The target was the ATP synthase F1 complex delta/epsilon subunit N-terminal domain-containing protein from Bacteria.

Target sequence: MKLSIIDTEKTTTHTVNWVELNTPVGNMVIQEKHAPIVVELAPQQELLFELKNGEKQSITIVQGVAHVTREEVKILLPLAL

Starting antibody Fv, numbered sequentially along each chain: VH: QVQLKQSDAELVKPGASVKISCKASGYTQTFSYMHWVKQKPEQGLDWIGYINPYDGNTKYNEKFKDKVTLTADKSSSTASMHLNSLTSEDSAVYFCKRQDDDVVYWGQGTTLTVSS VL: DILMTQSHKFMSTSVGDRVSITCKASQDIRNYVAWYQQKPGRSPKVLIYSATTRDTGVPDRFTGSGSGTDFTLTISNVQSEDLTDYFCQQLYTYSQTFGVGTKLELK

Predicted starting complex, target first:
């Protein structure tokens, strides 16, 4: 599954097994073939993901939106950091 | 293709501090962790900790948390490890390690010798 | 933290033989294990990840197996270049602990 982190200046892309979103209404895990959804991310919370080899990593998101399709997760950040 | 270039070997006195650097070149993912690993002669690998160069988030192995400080500079694509209060037990080869997608990259290693 | 135990520091074998190197985790880590090879004076090289998946370019004679707490790296038809050090690593947590290693030597 493709994870793209898109800010006003650049796009950074990874191949991941899953992405874990923290939203104002709770935590959710996105795997390949997840039904399409657009969700707002909880501010100042972690975006967690697992690289293809099983290594887990996280990024603190100040604010952003996740755009989920069946094959890809796009994280849209309103400011470049 | 990523390359990790570490700083040169160091010979230092007990009680000193040292900075070991690891510069990433080529296309790198800005939020992939940089890990640090210690290897004493004829011994295994000790995981020291990681830094996320994107947000500065760090995690340390408890045995190293009072010895080591990890930093990163996005503008130079350089991660650094600061070791303080050096003793002969700190003499080792130190590696930086990073995973971008499916590929694990290792630095060439930096030999630290602490000699009185 | 999760302790990774390799019970044999040294193992003797001959070229053409089959050898199995074991690693035990102090808790259930599912399949989150990697195996590394390290030649003298060189950086470690990943052989296996996710307990069983061979990294790109790794020869078929290297096979990973196991899940939960008990993991095995098997080398079939040992070659002279395989007579070096092997480490397991857990990736179940953000901490990445390694086994102390097993040195494979000529009998």
């Amino acid at each position: 599954m493709k994870l793209s982190i898109i800010d006003t200046e650049k796009t950074t892309t990874h191949t991941v097994n899953w992405v874990e979103l923290n939203t104002p209404v709770g935590n959710m895990v996105i795997q390949e073939k997840h039904a399409p959804i657009v969700v707002e991310l909880a501010p100042q919370q972690e975006l967690l993901f697992e690289l293809k080899n099983g290594e887990k990593q996280s990024i603190t998101i100040v604010q952003g939106v996740a755009h989920v399709t069946r094959e890809e997760v796009k994280i849209l950040l309103p400011l470049a950091l | 293709q990523v390359q990790l270039k570490q700083s040169d070997a160091e010979l230092v006195k007990p009680g000193a501090s040292v900075k070991i650097s690891c510069k990433a070149s080529g296309y790198t993912q800005t939020f992939s962790y940089m890990h640090w690993v210690k290897q004493k002669p004829e011994q295994g690998l000790d995981w020291i900790g990681y830094i996320n160069p994107y947000d500065g988030n760090t995690k340390y192995n408890e045995k190293f948390k009072d010895k080591v400080t990890l930093t990163a500079d996005k503008s130079s694509s350089t991660a650094s490890m600061h070791l303080n209060s050096l003793t002969s037990e700190d003499s080792a080869v130190y590696f930086c390690k990073r995973q971008d997608d499916d590929v694990v990259y290792w630095g060439q290693g930096t030999t630290l010798t602490v000699s009185s | 933290d999760i302790l990774m135990t390799q019970s044999h520091k040294f193992m003797s074998t001959s070229v053409g033989d089959r050898v199995s190197i074991t690693c035990k985790a102090s808790q259930d880590i599912r399949n989150y294990v990697a195996w590394y090879q390290q030649k003298p004076g060189r950086s470690p090289k990943v052989l296996i990840y996710s307990a069983t998946t061979r990294d790109t370019g790794v020869p078929d004679r290297f096979t990973g197996s196991g899940s939960g707490t008990d993991f095995t790296l098997t080398i079939s038809n040992v070659q002279s270049e395989d007579l070096t050090d092997y480490f397991c690593q857990q990736l179940y947590t953000y901490s990445q602990t390694f086994g102390v290693g097993t040195k494979l030597e000529l009998k």

All structures and binding effects described here were computed, and none was measured.

Replacement of T to Q at heavy-chain position 30, in CDR-H1, was predicted to be deleterious. Neither the mutant nor the starting design could be placed reliably on the target, so no contact explained the difference. The starting design remained the baseline.

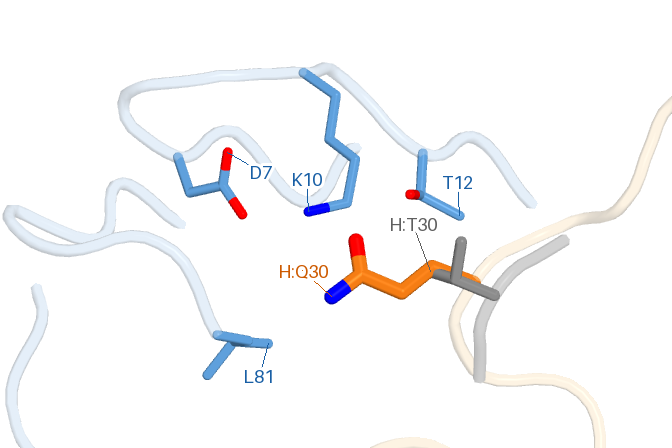
T to Q at heavy-chain position 30 is shown near target D7, K10, T12 and L81, with the old side chain gray, the new one orange and target residues blue. In every panel, a dashed line is a polar contact in that particular model; the discussion ignores those that don't recur across predictions.

With Q to K at heavy-chain position 29, predicted affinity increased, and this mutant became the baseline. A credible binding mode emerged in which the backbone of heavy-chain K29 hydrogen bonded to the backbone of target T13. Because that bond did not involve the side chain, lysine may have helped indirectly, by favoring a loop arrangement that could meet the target strand.

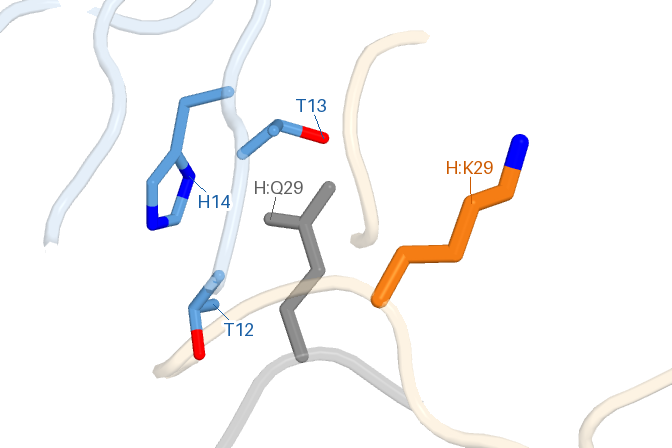
Q to K at heavy-chain position 29 is shown with target T12, T13 and H14.

The mutant carrying S to D at light-chain position 50, in CDR-L2, underperformed in silico. The serine had only grazed target K52 and N53, and with aspartate the binding mode became uncertain. A carboxylate might have paired with the lysine, but the cost of stripping water from it may have outweighed any attraction.

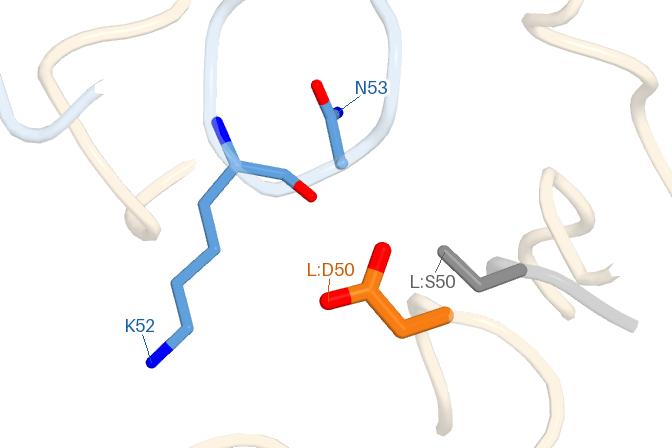
S to D at light-chain position 50 is shown with target K52 and N53.

D to I at heavy-chain position 55, in CDR-H2, was computed to be strongly unfavorable. The aspartate had hydrogen bonded to both the backbone and side chain of target T60, while lying near the like charge of target E46. Isoleucine removed the repulsion but could make neither bond, and no reliable complex was obtained. The bonds probably mattered more than the charge penalty.

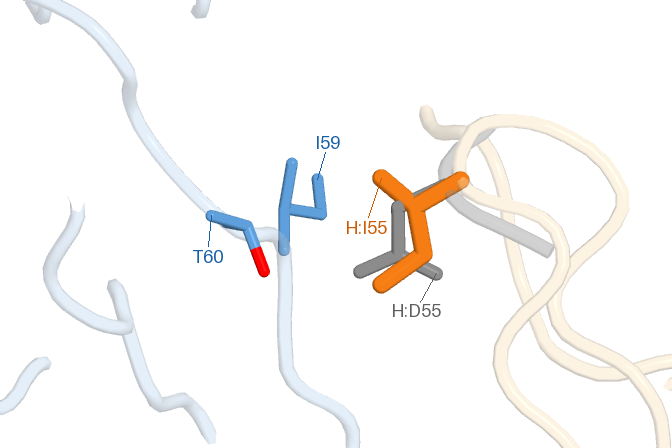
D to I at heavy-chain position 55, overlaid on the earlier pose, is shown with target I59 and T60.

Predicted affinity decreased with K to L at heavy-chain position 29. Leucine could in principle have kept the backbone bond to target T13, yet its complex was poorly defined. Since glutamine had also fared worse, the length or charge of lysine appeared useful, although the contacts did not show how.

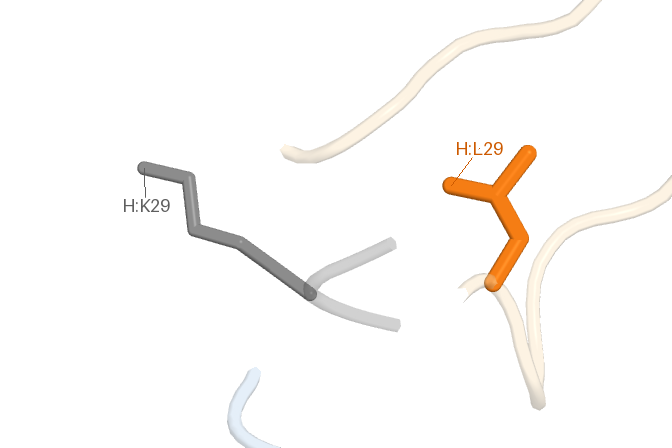
K to L at heavy-chain position 29 is overlaid on the earlier pose, with no target residue close enough to be drawn.

Y to L at heavy-chain position 54, in CDR-H2, was predicted to be neutral and was not retained. The tyrosine had brushed target I59, and leucine made similarly light contact with target K10, I59 and L81. Elsewhere, light-chain Y49 gained packing against target K52 while heavy-chain Q99 lost packing against target E55. The aromatic ring seemed dispensable in such a loose fit.

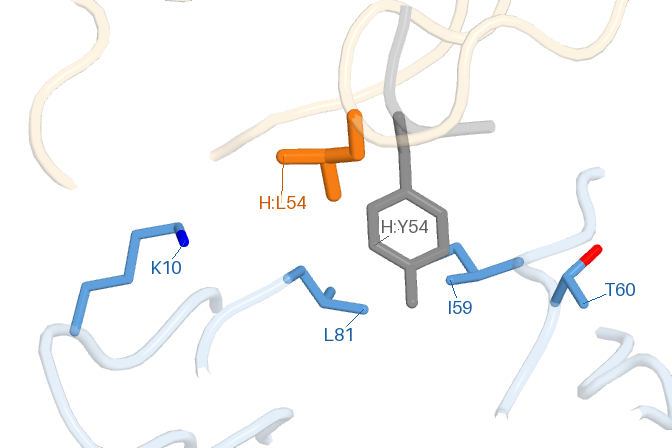
Y to L at heavy-chain position 54 is shown with target K10, I59, T60 and L81.

S to T at light-chain position 50 left predicted affinity essentially unchanged, and serine was kept. The larger threonine packed against target N53. Heavy-chain H35 also gained packing with target E55 and heavy-chain N57 a hydrogen bond to target T60, but heavy-chain S32 lost its bond to target Q57. This site apparently tolerated small, uncharged hydroxyl side chains better than aspartate.

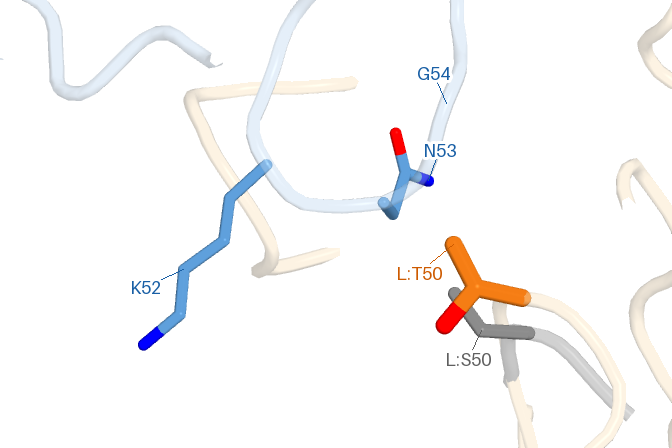
S to T at light-chain position 50 is shown with target K52, N53 and G54.

The mutant with Q to L at heavy-chain position 99, in CDR-H3, was predicted to bind much more weakly. The glutamine had packed against target L51, N53 and E55 and hydrogen bonded to N53. Leucine offered similar bulk without the amide, and the binding mode was no longer well defined, suggesting that this largely polar patch needed a polar partner.

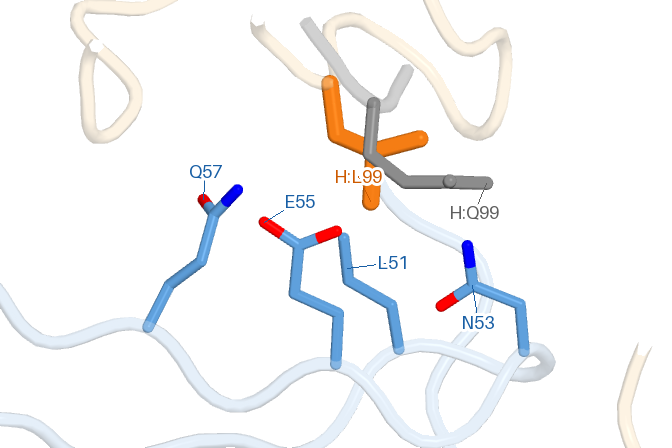
Q to L at heavy-chain position 99 is shown with target L51, N53, E55 and Q57.

Q to H at heavy-chain position 99 was also computed to be unfavorable, though less severely. It too gave no dependable complex. Histidine can form hydrogen bonds, but its rigid ring may have been unable to reach target N53 as the flexible glutamine had. Polarity alone was apparently insufficient.

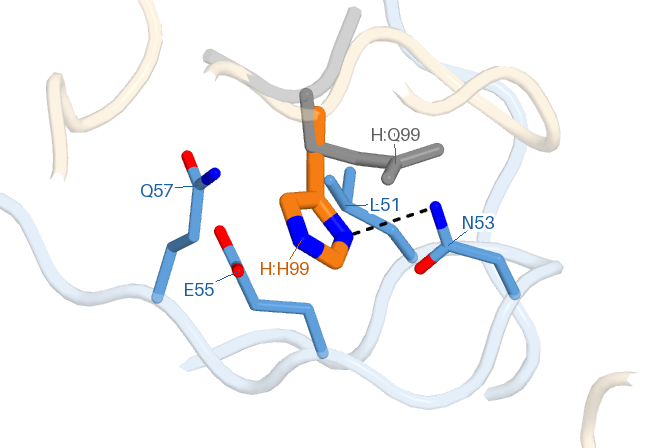
Q to H at heavy-chain position 99 is shown with target L51, N53, E55 and Q57.

For Y to S at heavy-chain position 33, in CDR-H1, predicted affinity decreased. The tyrosine had packed against target Q57 and hydrogen bonded to the backbone and side chain of target S58. Serine kept a hydroxyl but was probably too short to cover this stretch of strand, and the antibody's placement became uncertain.

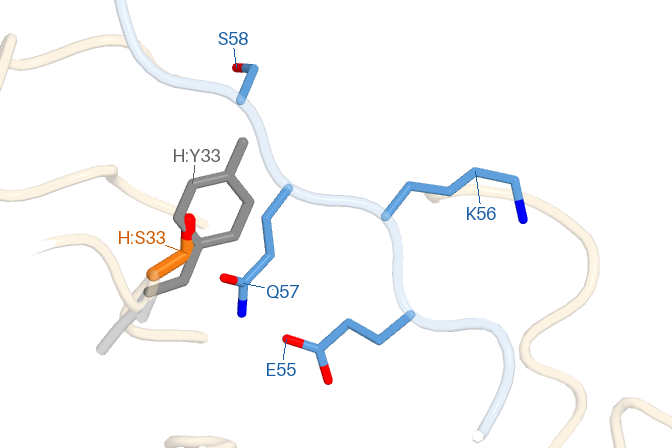
Y to S at heavy-chain position 33 is shown with target E55, K56, Q57 and S58.

F to Q at heavy-chain position 31, in CDR-H1, was predicted to be highly deleterious. The phenyl ring had rested against target I5, T12, I59 and L81, a predominantly hydrophobic cluster. Glutamine yielded no reliable binding mode, probably because a polar amide was a poor substitute for a broad nonpolar surface in this setting.

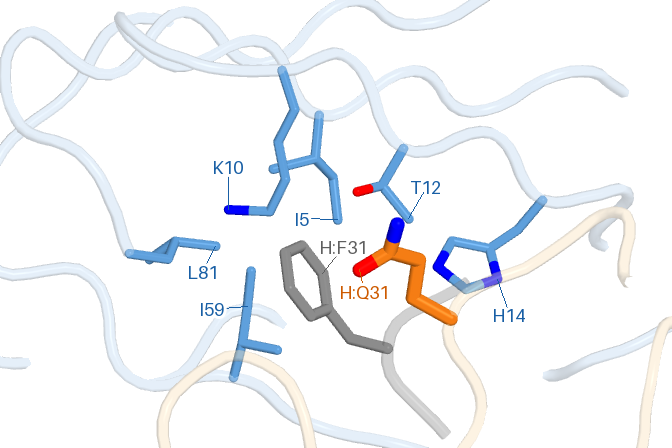
F to Q at heavy-chain position 31 is shown with target I5, K10, T12, H14, I59 and L81.

Y to N at heavy-chain position 33 performed about as well as the baseline in silico and was not carried forward. Asparagine preserved the packing against target Q57 but lacked the bonds to target S58. Light-chain Y49 gained contact with target K52, while heavy-chain S32 lost its bond to target Q57 and heavy-chain Q99 its packing against target E55. Taken with the serine result, this suggested that sufficient bulk against target Q57 mattered more than bonding to S58.

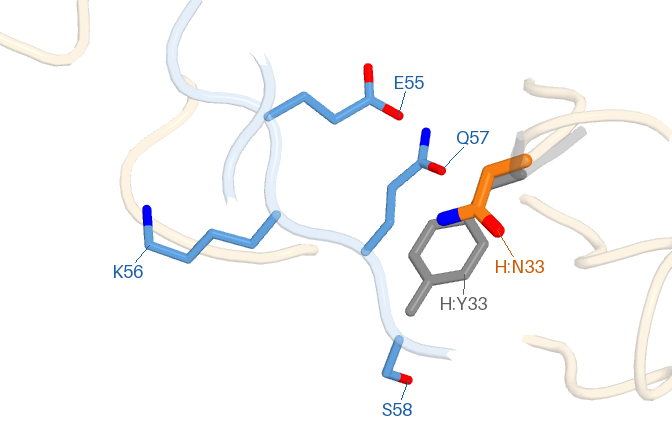
Y to N at heavy-chain position 33 is shown with target E55, K56, Q57 and S58.

Introducing T to P at heavy-chain position 30 was computed to be unfavorable. The threonine had packed against target H14, whereas the proline mutant could not be positioned with confidence. Proline restricts the backbone and lacks an amide hydrogen, so it may have distorted the loop next to heavy-chain K29 and F31.

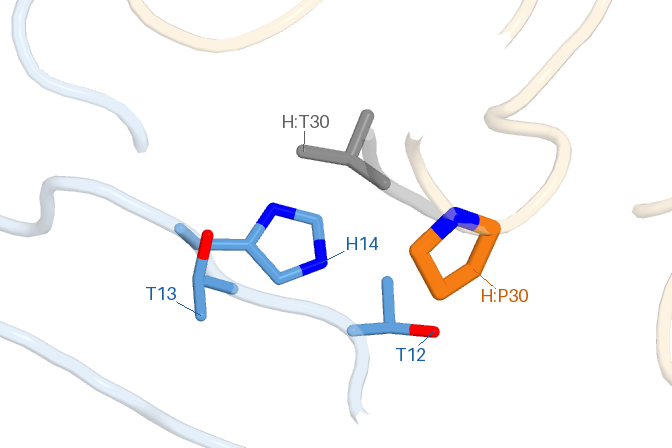
T to P at heavy-chain position 30, overlaid on the earlier pose, is shown with target T12, T13 and H14.

Predicted affinity decreased sharply with Y to H at light-chain position 32, in CDR-L1. The tyrosine had hydrogen bonded to target E50 and packed against E50 and G54. Histidine left the complex poorly defined. Its shorter ring probably could not both reach the carboxylate and cover the surface exposed at the glycine.

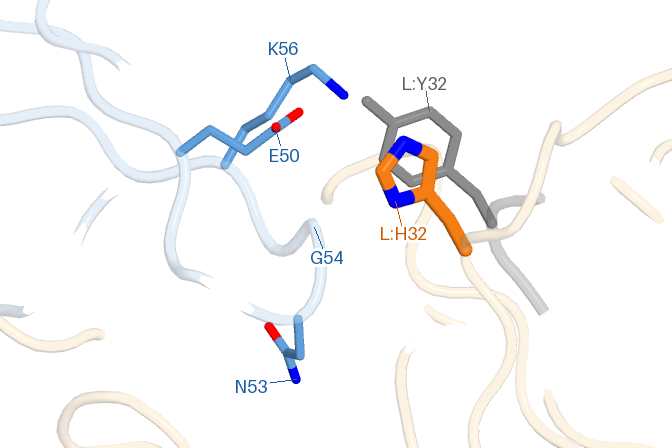
Y to H at light-chain position 32 is shown with target E50, N53, G54 and K56.

Y to T at light-chain position 94, in CDR-L3, was predicted to be beneficial, and the mutant became the baseline. Tyrosine had packed against target K56, which threonine only skimmed. The backbone bond between heavy-chain K29 and target T13 also disappeared, as did the packing of heavy-chain T30 against target H14 and of heavy-chain Q99 against target E55. These losses did not explain the improvement, although a smaller side chain may have eased crowding.

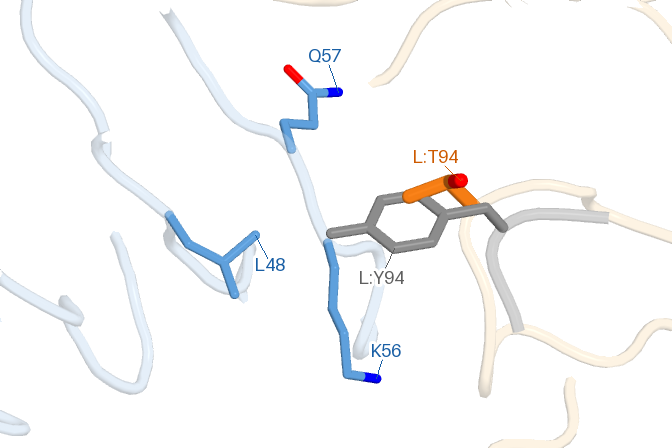
Y to T at light-chain position 94 is shown with target L48, K56 and Q57.

With L to P at light-chain position 91, also in CDR-L3, the antibody was predicted to bind much more tightly, and the replacement joined the baseline. Leucine had packed against target E55, while proline contacted both N53 and E55. Light-chain Y32 exchanged packing against target K56 for packing against N53, and light-chain S50 gained a hydrogen bond to the backbone of target K52. The compact, rigid proline may have shaped CDR-L3 so that the light chain settled around this target turn.

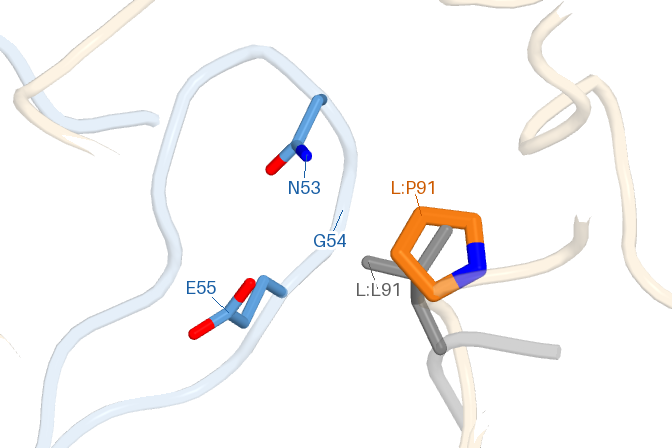
L to P at light-chain position 91 is shown with target N53, G54 and E55.

The mutant bearing N to I at heavy-chain position 52, in CDR-H2, underperformed markedly in silico. Asparagine had hydrogen bonded to the backbone of target S58, a residue that isoleucine merely brushed. Heavy-chain Y33 lost bonds to target Q57 and S58, and heavy-chain F31 lost packing against target H14. A new contact between heavy-chain T30 and target K10 did not compensate. The branched nonpolar side chain probably disturbed the hydrogen bonding along this strand.

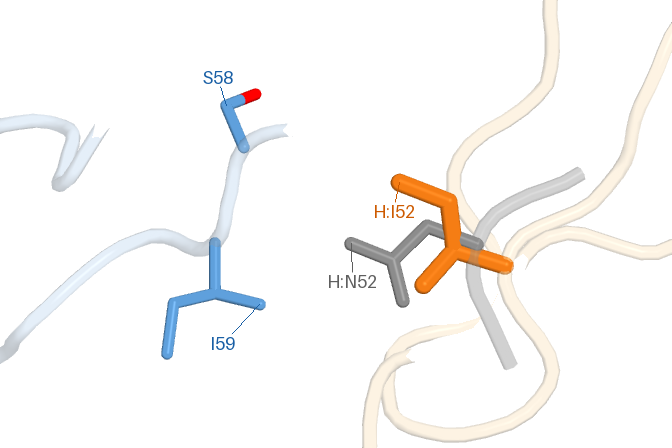
N to I at heavy-chain position 52 is shown with target S58 and I59.

The best design therefore combined Q to K at heavy-chain position 29, Y to T at light-chain position 94 and L to P at light-chain position 91. It was predicted to bind far more tightly than the starting design, with moderate confidence in the modelled interface.

Final sequence: VH: QVQLKQSDAELVKPGASVKISCKASGYTKTFSYMHWVKQKPEQGLDWIGYINPYDGNTKYNEKFKDKVTLTADKSSSTASMHLNSLTSEDSAVYFCKRQDDDVVYWGQGTTLTVSS VL: DILMTQSHKFMSTSVGDRVSITCKASQDIRNYVAWYQQKPGRSPKVLIYSATTRDTGVPDRFTGSGSGTDFTLTISNVQSEDLTDYFCQQPYTTSQTFGVGTKLELK

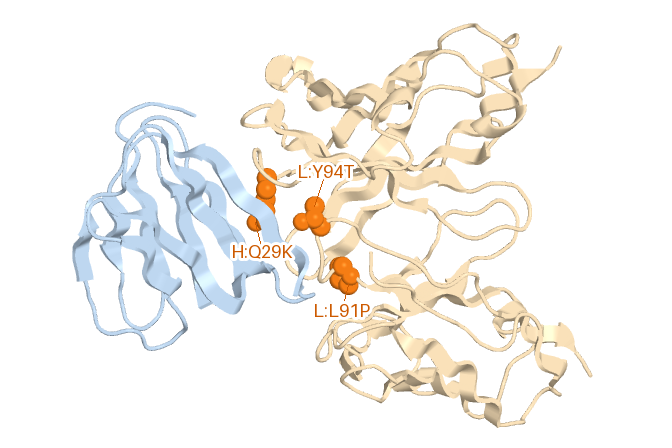
The whole final complex is shown with the target pale blue, the binder pale orange and side chains differing from the start as orange spheres.

Overall, the predictions favored a hydrophobic anchor accompanied by well-placed polar groups. Heavy-chain F31 supplied the anchor, resting on target I5, T12, H14 and I59 in the final model. Beside it, lysine was preferred at heavy-chain position 29, where it ultimately packed against target T12 and H14 and bonded to the T13 backbone. The target strand from Q57 to T60 was best served by hydrogen-bonding side chains at heavy-chain N52 and D55, and by tyrosine or asparagine at heavy-chain position 33.

Around target E50 to E55, the predictions favored the flexible amide of heavy-chain Q99, the long phenolic side chain of light-chain Y32, proline at light-chain position 91 and a small neutral residue at light-chain position 50. Threonine was preferred to tyrosine at light-chain position 94, whereas heavy-chain position 54 accepted tyrosine or leucine. The computed outcomes argued against aliphatic residues at heavy-chain positions 29, 52, 55 and 99, a polar amide at the anchor, and glutamine or proline at heavy-chain position 30. They likewise disfavored serine at heavy-chain position 33, aspartate at light-chain position 50, and histidine in place of heavy-chain Q99 or light-chain Y32.